# Edits to a minibinder against a bacterial HPt domain-containing protein

The starting design, a 92-residue minibinder, lay against a largely helical face of a bacterial HPt domain-containing protein. All structures and binding outcomes here came from computational prediction, not experiment.

Target sequence: MSDTLSVLDQNLAIQVVSGNKKLADDLLVMLIKELPEYTQDIQEELQNNNREELRKIIHKLHGGLRYVGAPALMDIVSRTDIELFELSDEQLKLNITRIYQEIDRLIKEEKYSKTQS

Starting design: SNLTYEELFKKLKKLFDNDAKLSDDSVEKLKKRGVKDKSLYKVADMIYNLVEEDKGDLIKLYEKGDSLQQAVYDVFYLDFSRKVLKHIVKNN

Backbone model:
Amino acid sequence: MSDTLSVLDQNLAIQVVSGNKKLADDLLVMLIKELPEYTQDIQEELQNNNREELRKIIHKLHGGLRYVGAPALMDIVSRTDIELFELSDEQLKLNITRIYQEIDRLIKEEKYSKTQS
Amino acid sequence: SNLTYEELFKKLKKLFDNDAKLSDDSVEKLKKRGVKDKSLYKVADMIYNLVEEDKGDLIKLYEKGDSLQQAVYDVFYLDFSRKVLKHIVKNN
């Protein structure tokens, strides 16, 4: 499958906050600081096979992503949120693996963008 | 959004009063800053739209006996939204 979604879309991030670039940058930093806790919480509830609690964590992450320009992570998180109770165990694990990968990509991309200023 | 600024802040205060720890002072700062800062107004409008997107889940949790305040924190987009509002009020 060809995935053309960007990891970080600065124009989208700035649009969310009506042109306030400083705020867009602050919100991305704030969200990224929470991502390791999301990862830990997802792993715990997946191990516990608790889809109700897993849905709450995914839904909270989905809501936070509405404030930043992370299309690739948003795509897999939003799909997983919407489909959480219909996915097979195997497909859920694949989606979660992709979420971890996109979290790592976003963290690395934000770190790179800071060094290119 | 067609909501007046005052109506929007009333709705936000209701959502966050028990758990968001918005004080009357913070609400007043949001009102003042919302008039002069488009980003605050856009964020407040986004929070309202997120509430409208999730209200069906709220009804289900309320019917199960869960507190509405806890349901908002546990099921909704709004956990990060509260942190965004605090950031804007504190730093702008």

The binder's second helix ran past target Val16, Val17, Asn20, His59, Arg66 and Tyr67. Its third helix placed Tyr77 against target His59, His62 and Gly63, and Phe80 among target Met30, Leu31, Glu34, Gly64 and Tyr67. Each mutant was made from, and compared with, the best design so far.

## p.Tyr77Phe

With p.Tyr77Phe, the binder was predicted to bind more weakly. Its Tyr77 had rested on target His59, His62 and Gly63. The mutant could not be placed reliably, so a role for the missing hydroxyl in this partly polar patch remained an inference.

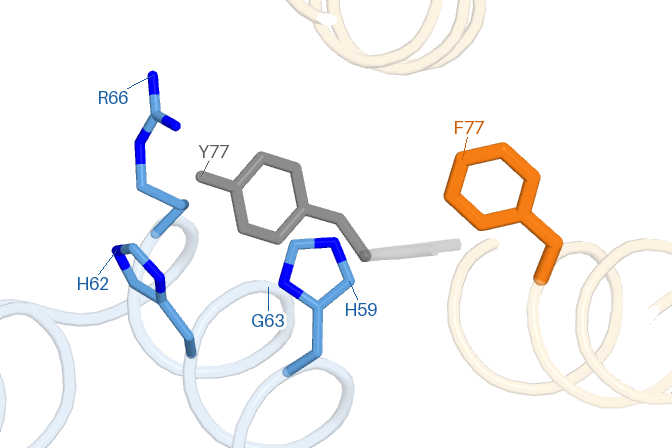
The p.Tyr77Phe mutant on the earlier pose, with the old side chain gray, the new one orange, and target His59, His62, Gly63 and Arg66 blue. Dashes in these pictures mark polar contacts in a single prediction; a bond that most other predictions lack is treated as absent in the text.

## p.Asp57Asn + p.Phe76Leu

The pair p.Asp57Asn + p.Phe76Leu was expected to help and was carried forward. Binder position 57 made no lasting contact before or after. Where Phe76 had grazed target Lys60, Leu76 packed against both Lys56 and Lys60, perhaps fitting their aliphatic stems better. Binder Tyr73 also gained target Lys56 and binder Lys42 gained Ser18, while binder Ser39 left Val17. Neither edit was tested alone.

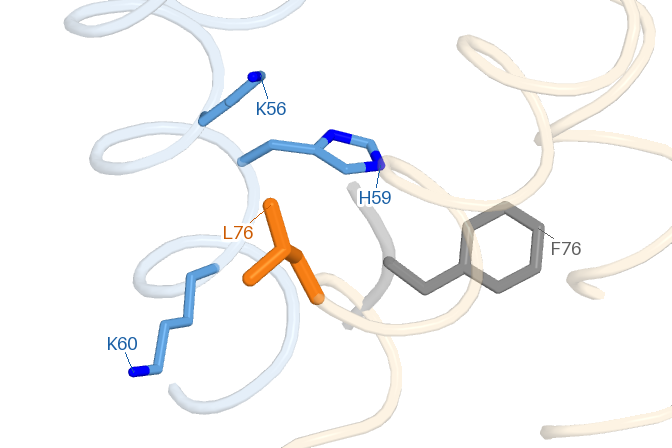
The p.Phe76Leu edit beside target Lys56, His59 and Lys60.

## p.Tyr73Phe + p.Phe80Ser

Combining p.Tyr73Phe + p.Phe80Ser was expected to hurt badly, and no dependable pose emerged. Binder Tyr73 had lain along target Arg55, Lys56 and His59. Serine at binder position 80 would leave the hydrophobic site around target Met30, Leu31 and Tyr67 largely empty, although either edit could have contributed.

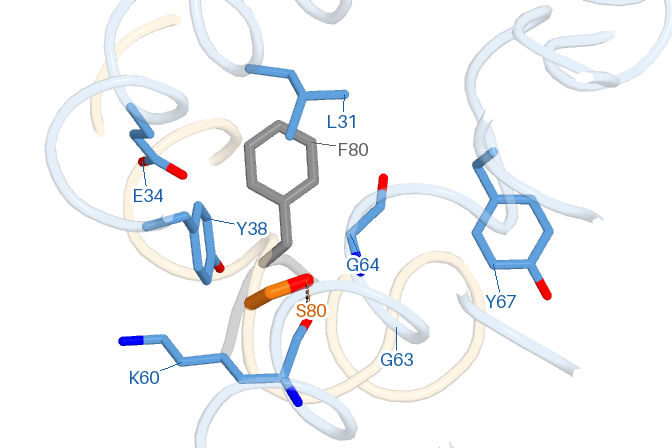
The p.Phe80Ser edit with target Leu31, Glu34, Gly64, Tyr67 and neighbors.

## p.Phe80Ile + p.Ser81Met

The mutant p.Phe80Ile + p.Ser81Met was predicted to bind far more weakly. Its placement was uncertain. Branched isoleucine cannot reproduce the flat ring of binder Phe80, and methionine lacks the hydroxyl with which binder Ser81 had hydrogen-bonded to target Tyr67. Either loss was a plausible cause.

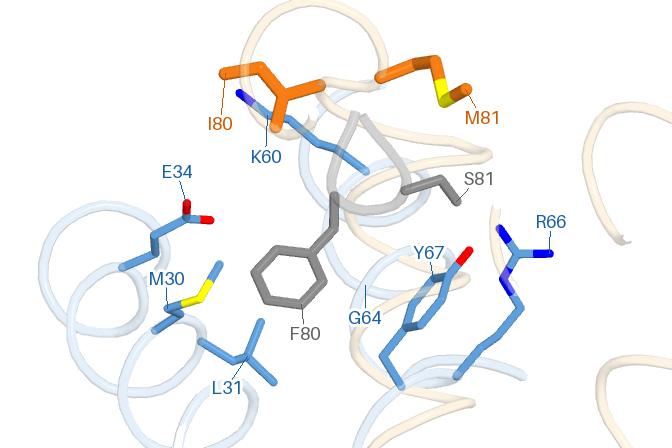
The p.Phe80Ile + p.Ser81Met mutant on the earlier pose, near target Met30, Leu31, Arg66 and Tyr67.

## p.Asp37Pro + p.Lys83Arg

For p.Asp37Pro + p.Lys83Arg, much weaker binding was predicted, with no trustworthy pose. Binder Asp37, in a loop, had only brushed target Asn20, while binder Lys83 had formed a salt bridge with Glu34. Arginine retained the charge and proline may have distorted the loop, but their effects were not separated.

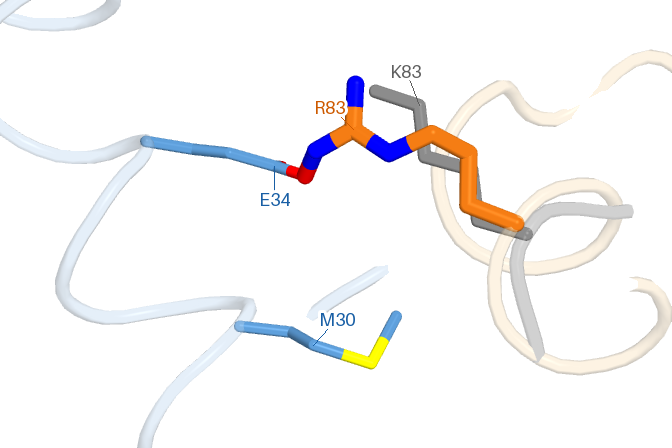
The p.Lys83Arg edit beside target Met30 and Glu34.

## p.Phe80Tyr

On its own, p.Phe80Tyr was expected to hurt severely. It added just a hydroxyl to the binder ring lodged among target Met30, Leu31, Glu34, Gly64 and Tyr67, yet the mutant had no convincing placement. The site probably had little room for an extra polar group.

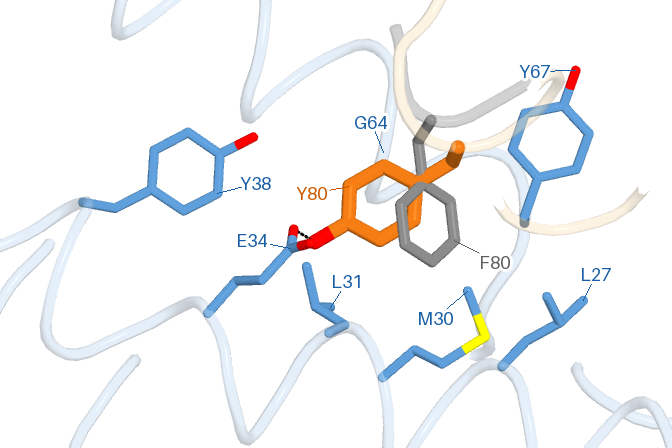
The p.Phe80Tyr edit among target Leu27, Met30, Leu31, Glu34 and Tyr67.

## p.Leu76Phe + p.Lys83Arg

The binder carrying p.Leu76Phe + p.Lys83Arg was predicted to bind more weakly. Its restored Phe76 still touched target Lys56 and Lys60. Binder Arg83 kept the salt bridge to target Glu34 but lost lysine's packing against it, so preserving charge may not have preserved fit. Either edit could have been responsible.

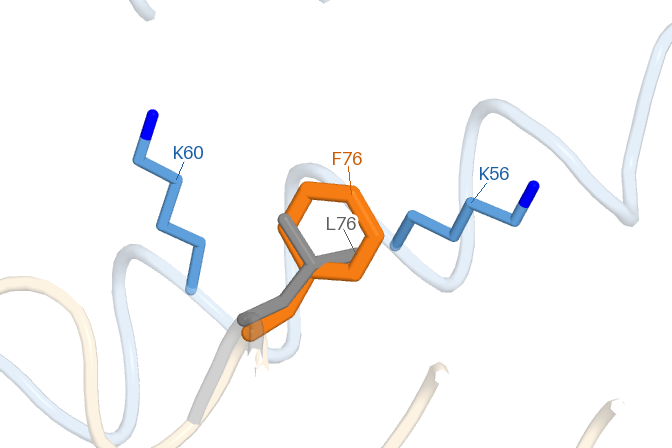
The p.Leu76Phe edit beside target Lys56 and Lys60.

## p.Asp54Tyr

The p.Asp54Tyr mutant was predicted to bind far more tightly and became the best design so far. Binder Asp54, in the second helix, no longer held its original contact with target His59, and Tyr54 had no persistent partner either. Elsewhere, binder Asp37 gained a hydrogen bond to target Asn20 and binder Ser39 met Ser18, while binder Met46 and Leu50 left target Val16 and Tyr67, respectively. The benefit may have come from altered seating, as no direct contact explained it.

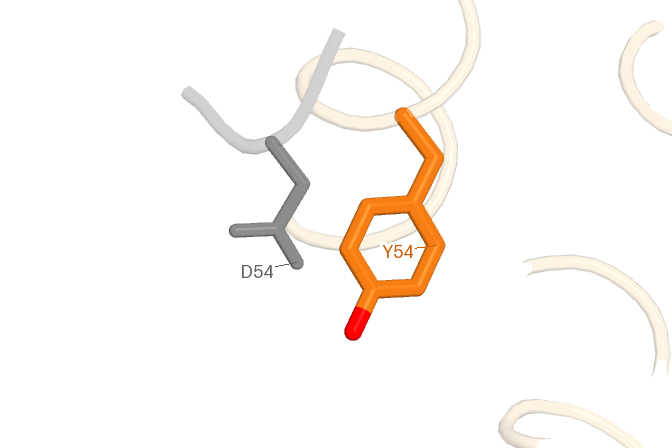
The p.Asp54Tyr edit, with the old binder laid onto the new pose and no target residue close enough to draw.

## p.Asp79Asn

A large loss was expected from p.Asp79Asn, which left the pose unresolved. Binder Asp79 had sat near the like charge of target Glu34, but also against Lys60. Neutralizing it may have sacrificed more attraction to the lysine than it relieved repulsion.

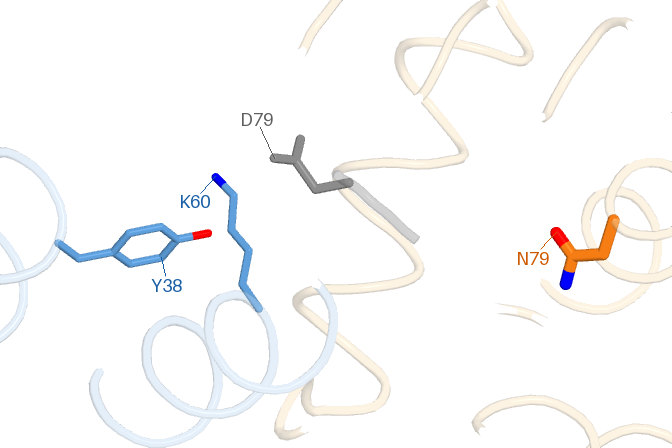
The p.Asp79Asn mutant on the earlier pose, near target Tyr38 and Lys60.

## p.Val43Leu

Introducing p.Val43Leu was expected to hurt greatly. Binder Val43 had packed against target Val17, whereas leucine only skimmed Val17 and Leu23, and binder Lys42 lost target Ser18. The longer side chain apparently fitted this spot less closely.

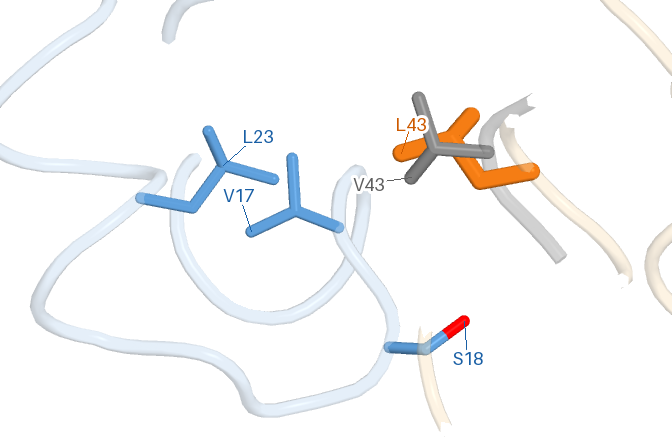
The p.Val43Leu edit near target Val17, Ser18 and Leu23.

## p.Asp37Glu

With p.Asp37Glu, the binder was predicted to bind much more weakly. The loop's hydrogen bond to target Asn20 disappeared, as did the packing of binder Lys42 on target Ser18 and binder Met46 on Tyr67. Since charge was unchanged, the extra methylene probably misplaced the carboxylate.

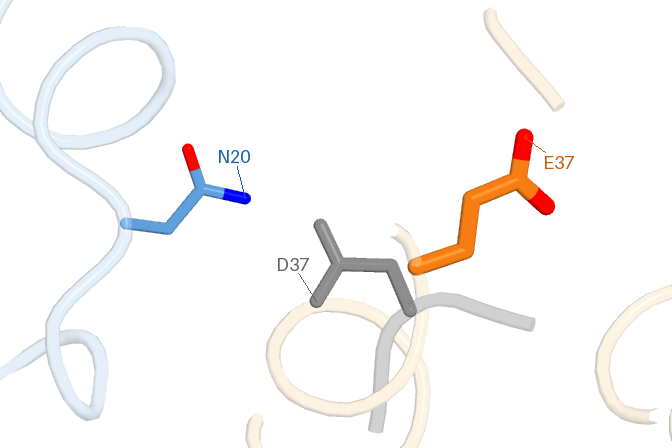
The p.Asp37Glu edit beside target Asn20.

## p.Tyr73Glu + p.Asp79Glu

Together, p.Tyr73Glu + p.Asp79Glu were expected to hurt considerably. Binder Tyr73 had hydrogen-bonded to target Glu52 and covered Glu52, Arg55, Lys56 and His59. Glutamate traded this for a salt bridge to Arg55 and a backbone hydrogen bond to His59. Binder Glu79 stayed on target Lys60 and escaped Glu34, while binder Met46 lost Tyr67. Better charge pairing seemingly failed to offset lost packing, though neither edit was isolated.

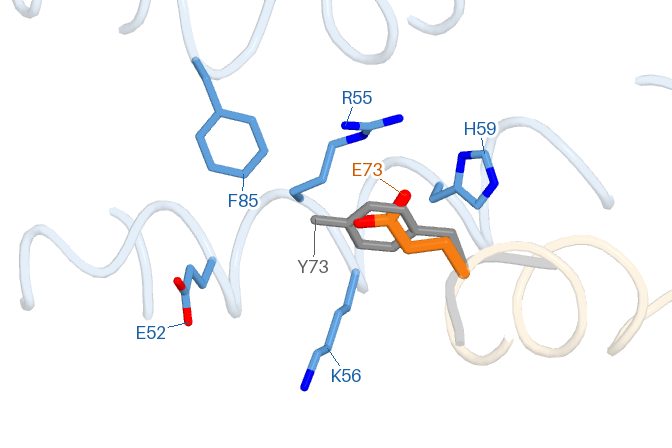
The p.Tyr73Glu edit with target Glu52, Arg55, Lys56, His59 and Phe85.

## p.Asp37Tyr + p.Phe80Trp

Far weaker binding was predicted for p.Asp37Tyr + p.Phe80Trp. Binder Trp80 kept phenylalanine's partners and added a hydrogen bond to target Glu34, but binder Tyr37 lost the bond to Asn20. The loop edit might have accounted for the decline, leaving tryptophan's own effect unknown.

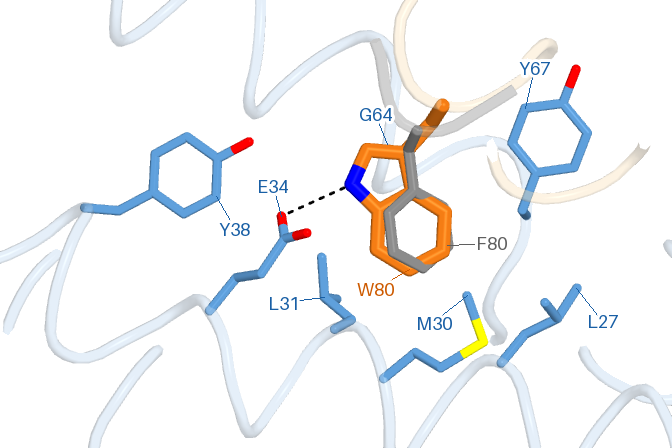
The p.Phe80Trp edit among target Met30, Leu31, Glu34, Gly64 and Tyr67.

## p.Asp37Gln

The single edit p.Asp37Gln was expected to hurt substantially. Like glutamate and tyrosine at this binder position, glutamine failed to hold target Asn20, and no other contact changed. Aspartate's short reach appeared to suit the hydrogen bond.

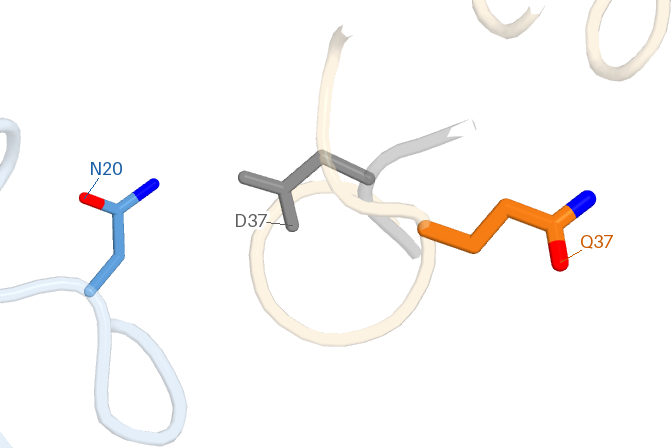
The p.Asp37Gln edit beside target Asn20.

## p.Gln69Glu + p.Phe80Tyr

The mutant p.Gln69Glu + p.Phe80Tyr was predicted to bind far more weakly and lacked a credible pose. Binder Gln69 had hydrogen-bonded to target Glu52, which glutamate would tend to repel. However, p.Phe80Tyr had already been damaging alone, so the cost of Glu69 could not be judged.

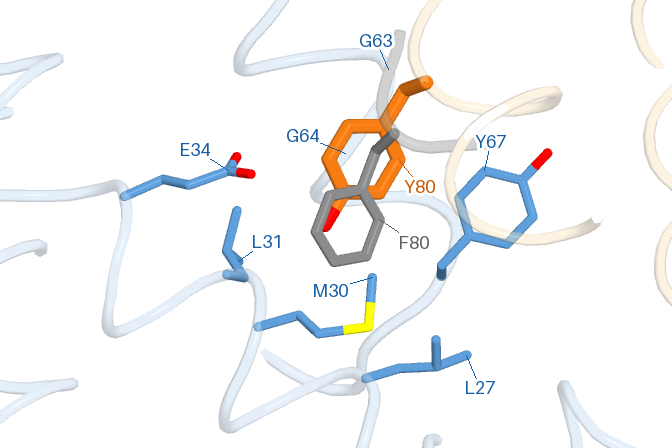
The p.Phe80Tyr edit near target Met30, Leu31, Gly63, Gly64 and Tyr67.

## p.Tyr77Thr + p.Val84Trp

A steep drop in predicted binding followed p.Tyr77Thr + p.Val84Trp, and the binder's position became uncertain. Threonine was probably too short to span target His59, His62, Gly63 and Arg66 as Tyr77 had. Tryptophan may also have crowded target Leu27 and Tyr67, the partners of binder Val84.

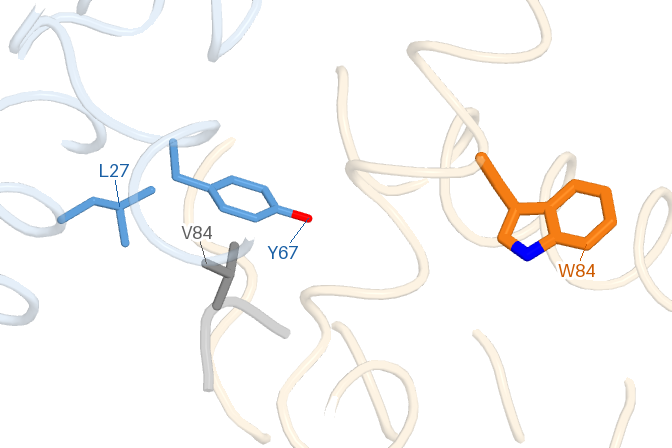
The p.Val84Trp edit, with the mutant on the earlier pose, near target Leu27 and Tyr67.

## p.Met46Ile + p.Val84Ile

Pairing p.Met46Ile + p.Val84Ile was expected to hurt heavily, and no reliable arrangement was found. Both original binder residues had touched target Tyr67, with Val84 also meeting Leu27. Both replacements were hydrophobic, suggesting that shape mattered at one or both positions.

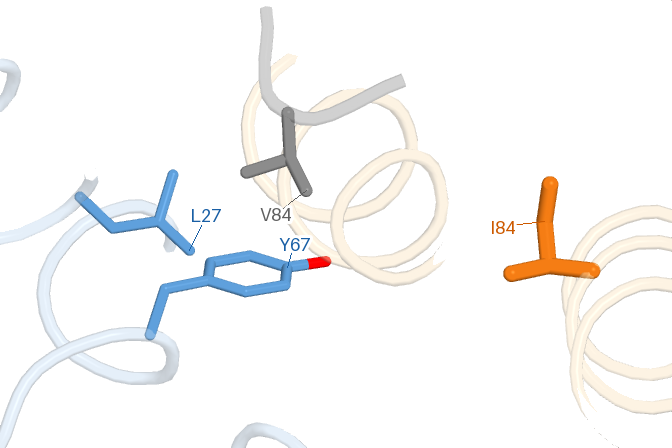
The p.Val84Ile edit, with the mutant on the earlier pose, near target Leu27 and Tyr67.

## p.Gln69Glu + p.Ser81Pro

With p.Gln69Glu + p.Ser81Pro, the binder was predicted to bind much more weakly and could not be positioned with confidence. The edits altered its hydrogen-bonding partners for target Glu52 and Tyr67, respectively. Charge repulsion, loss of the serine hydroxyl or a proline kink in the third helix could each have contributed.

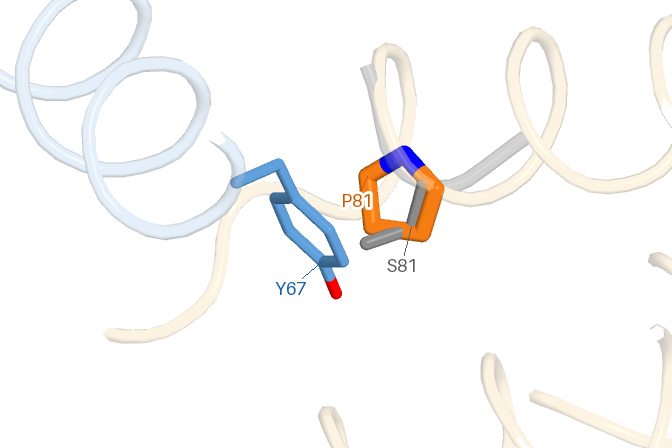
The p.Ser81Pro edit beside target Tyr67.

## p.His87Phe

The edit p.His87Phe was expected to hurt markedly. Phenylalanine kept the binder's packing on target Asp26 and Met30 and reached Leu23, but lost histidine's hydrogen bond to Asp26. Binder Ser39 also left target Ser18. Added hydrophobic contact apparently could not replace a polar partner for the carboxylate.

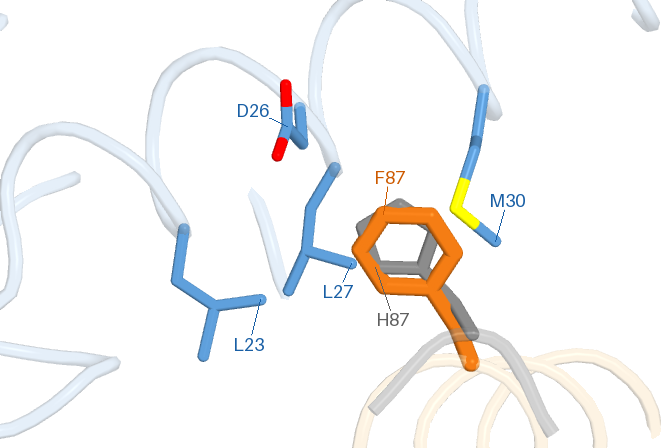
The p.His87Phe edit with target Leu23, Asp26, Leu27 and Met30.

## Final design and interface preferences

The best design overall carried p.Asp54Tyr + p.Asp57Asn + p.Phe76Leu. It was predicted to bind far more tightly than the starting design, with a confidently modelled interface.

Final design: SNLTYEELFKKLKKLFDNDAKLSDDSVEKLKKRGVKDKSLYKVADMIYNLVEEYKGNLIKLYEKGDSLQQAVYDVLYLDFSRKVLKHIVKNN

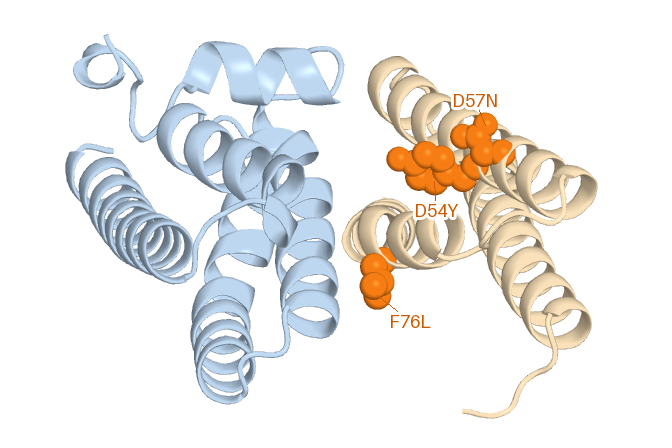
The final complex, with the target pale blue, the binder pale orange and side chains differing from the start as orange spheres.

The predictions favored a closely fitted third helix, with binder Phe80 in the hydrophobic site by target Met30, Leu31 and Tyr67, and Tyr77 across target His59 to Arg66. Binder Asp79 suited target Lys60 despite nearby Glu34, and His87 supplied a hydrogen bond to target Asp26. Outside that helix, short side chains were preferred: binder Asp37 for target Asn20 and binder Val43 for target Val17. Binder Tyr54 was strongly favored without a steady contact of its own.

Evidence from paired edits was less specific. It supported Tyr73 and Leu76 along the target's lysine-bearing helix, Gln69 and Lys83 opposite its glutamates, and Met46, Ser81 and Val84 around target Tyr67.

The predictions argued against adding a hydroxyl at binder position 80 or removing one at 77, lengthening 37 or 43, neutralizing 79, and making 87 nonpolar. Even chemically conservative replacements were usually disfavored where a side chain already fitted the target.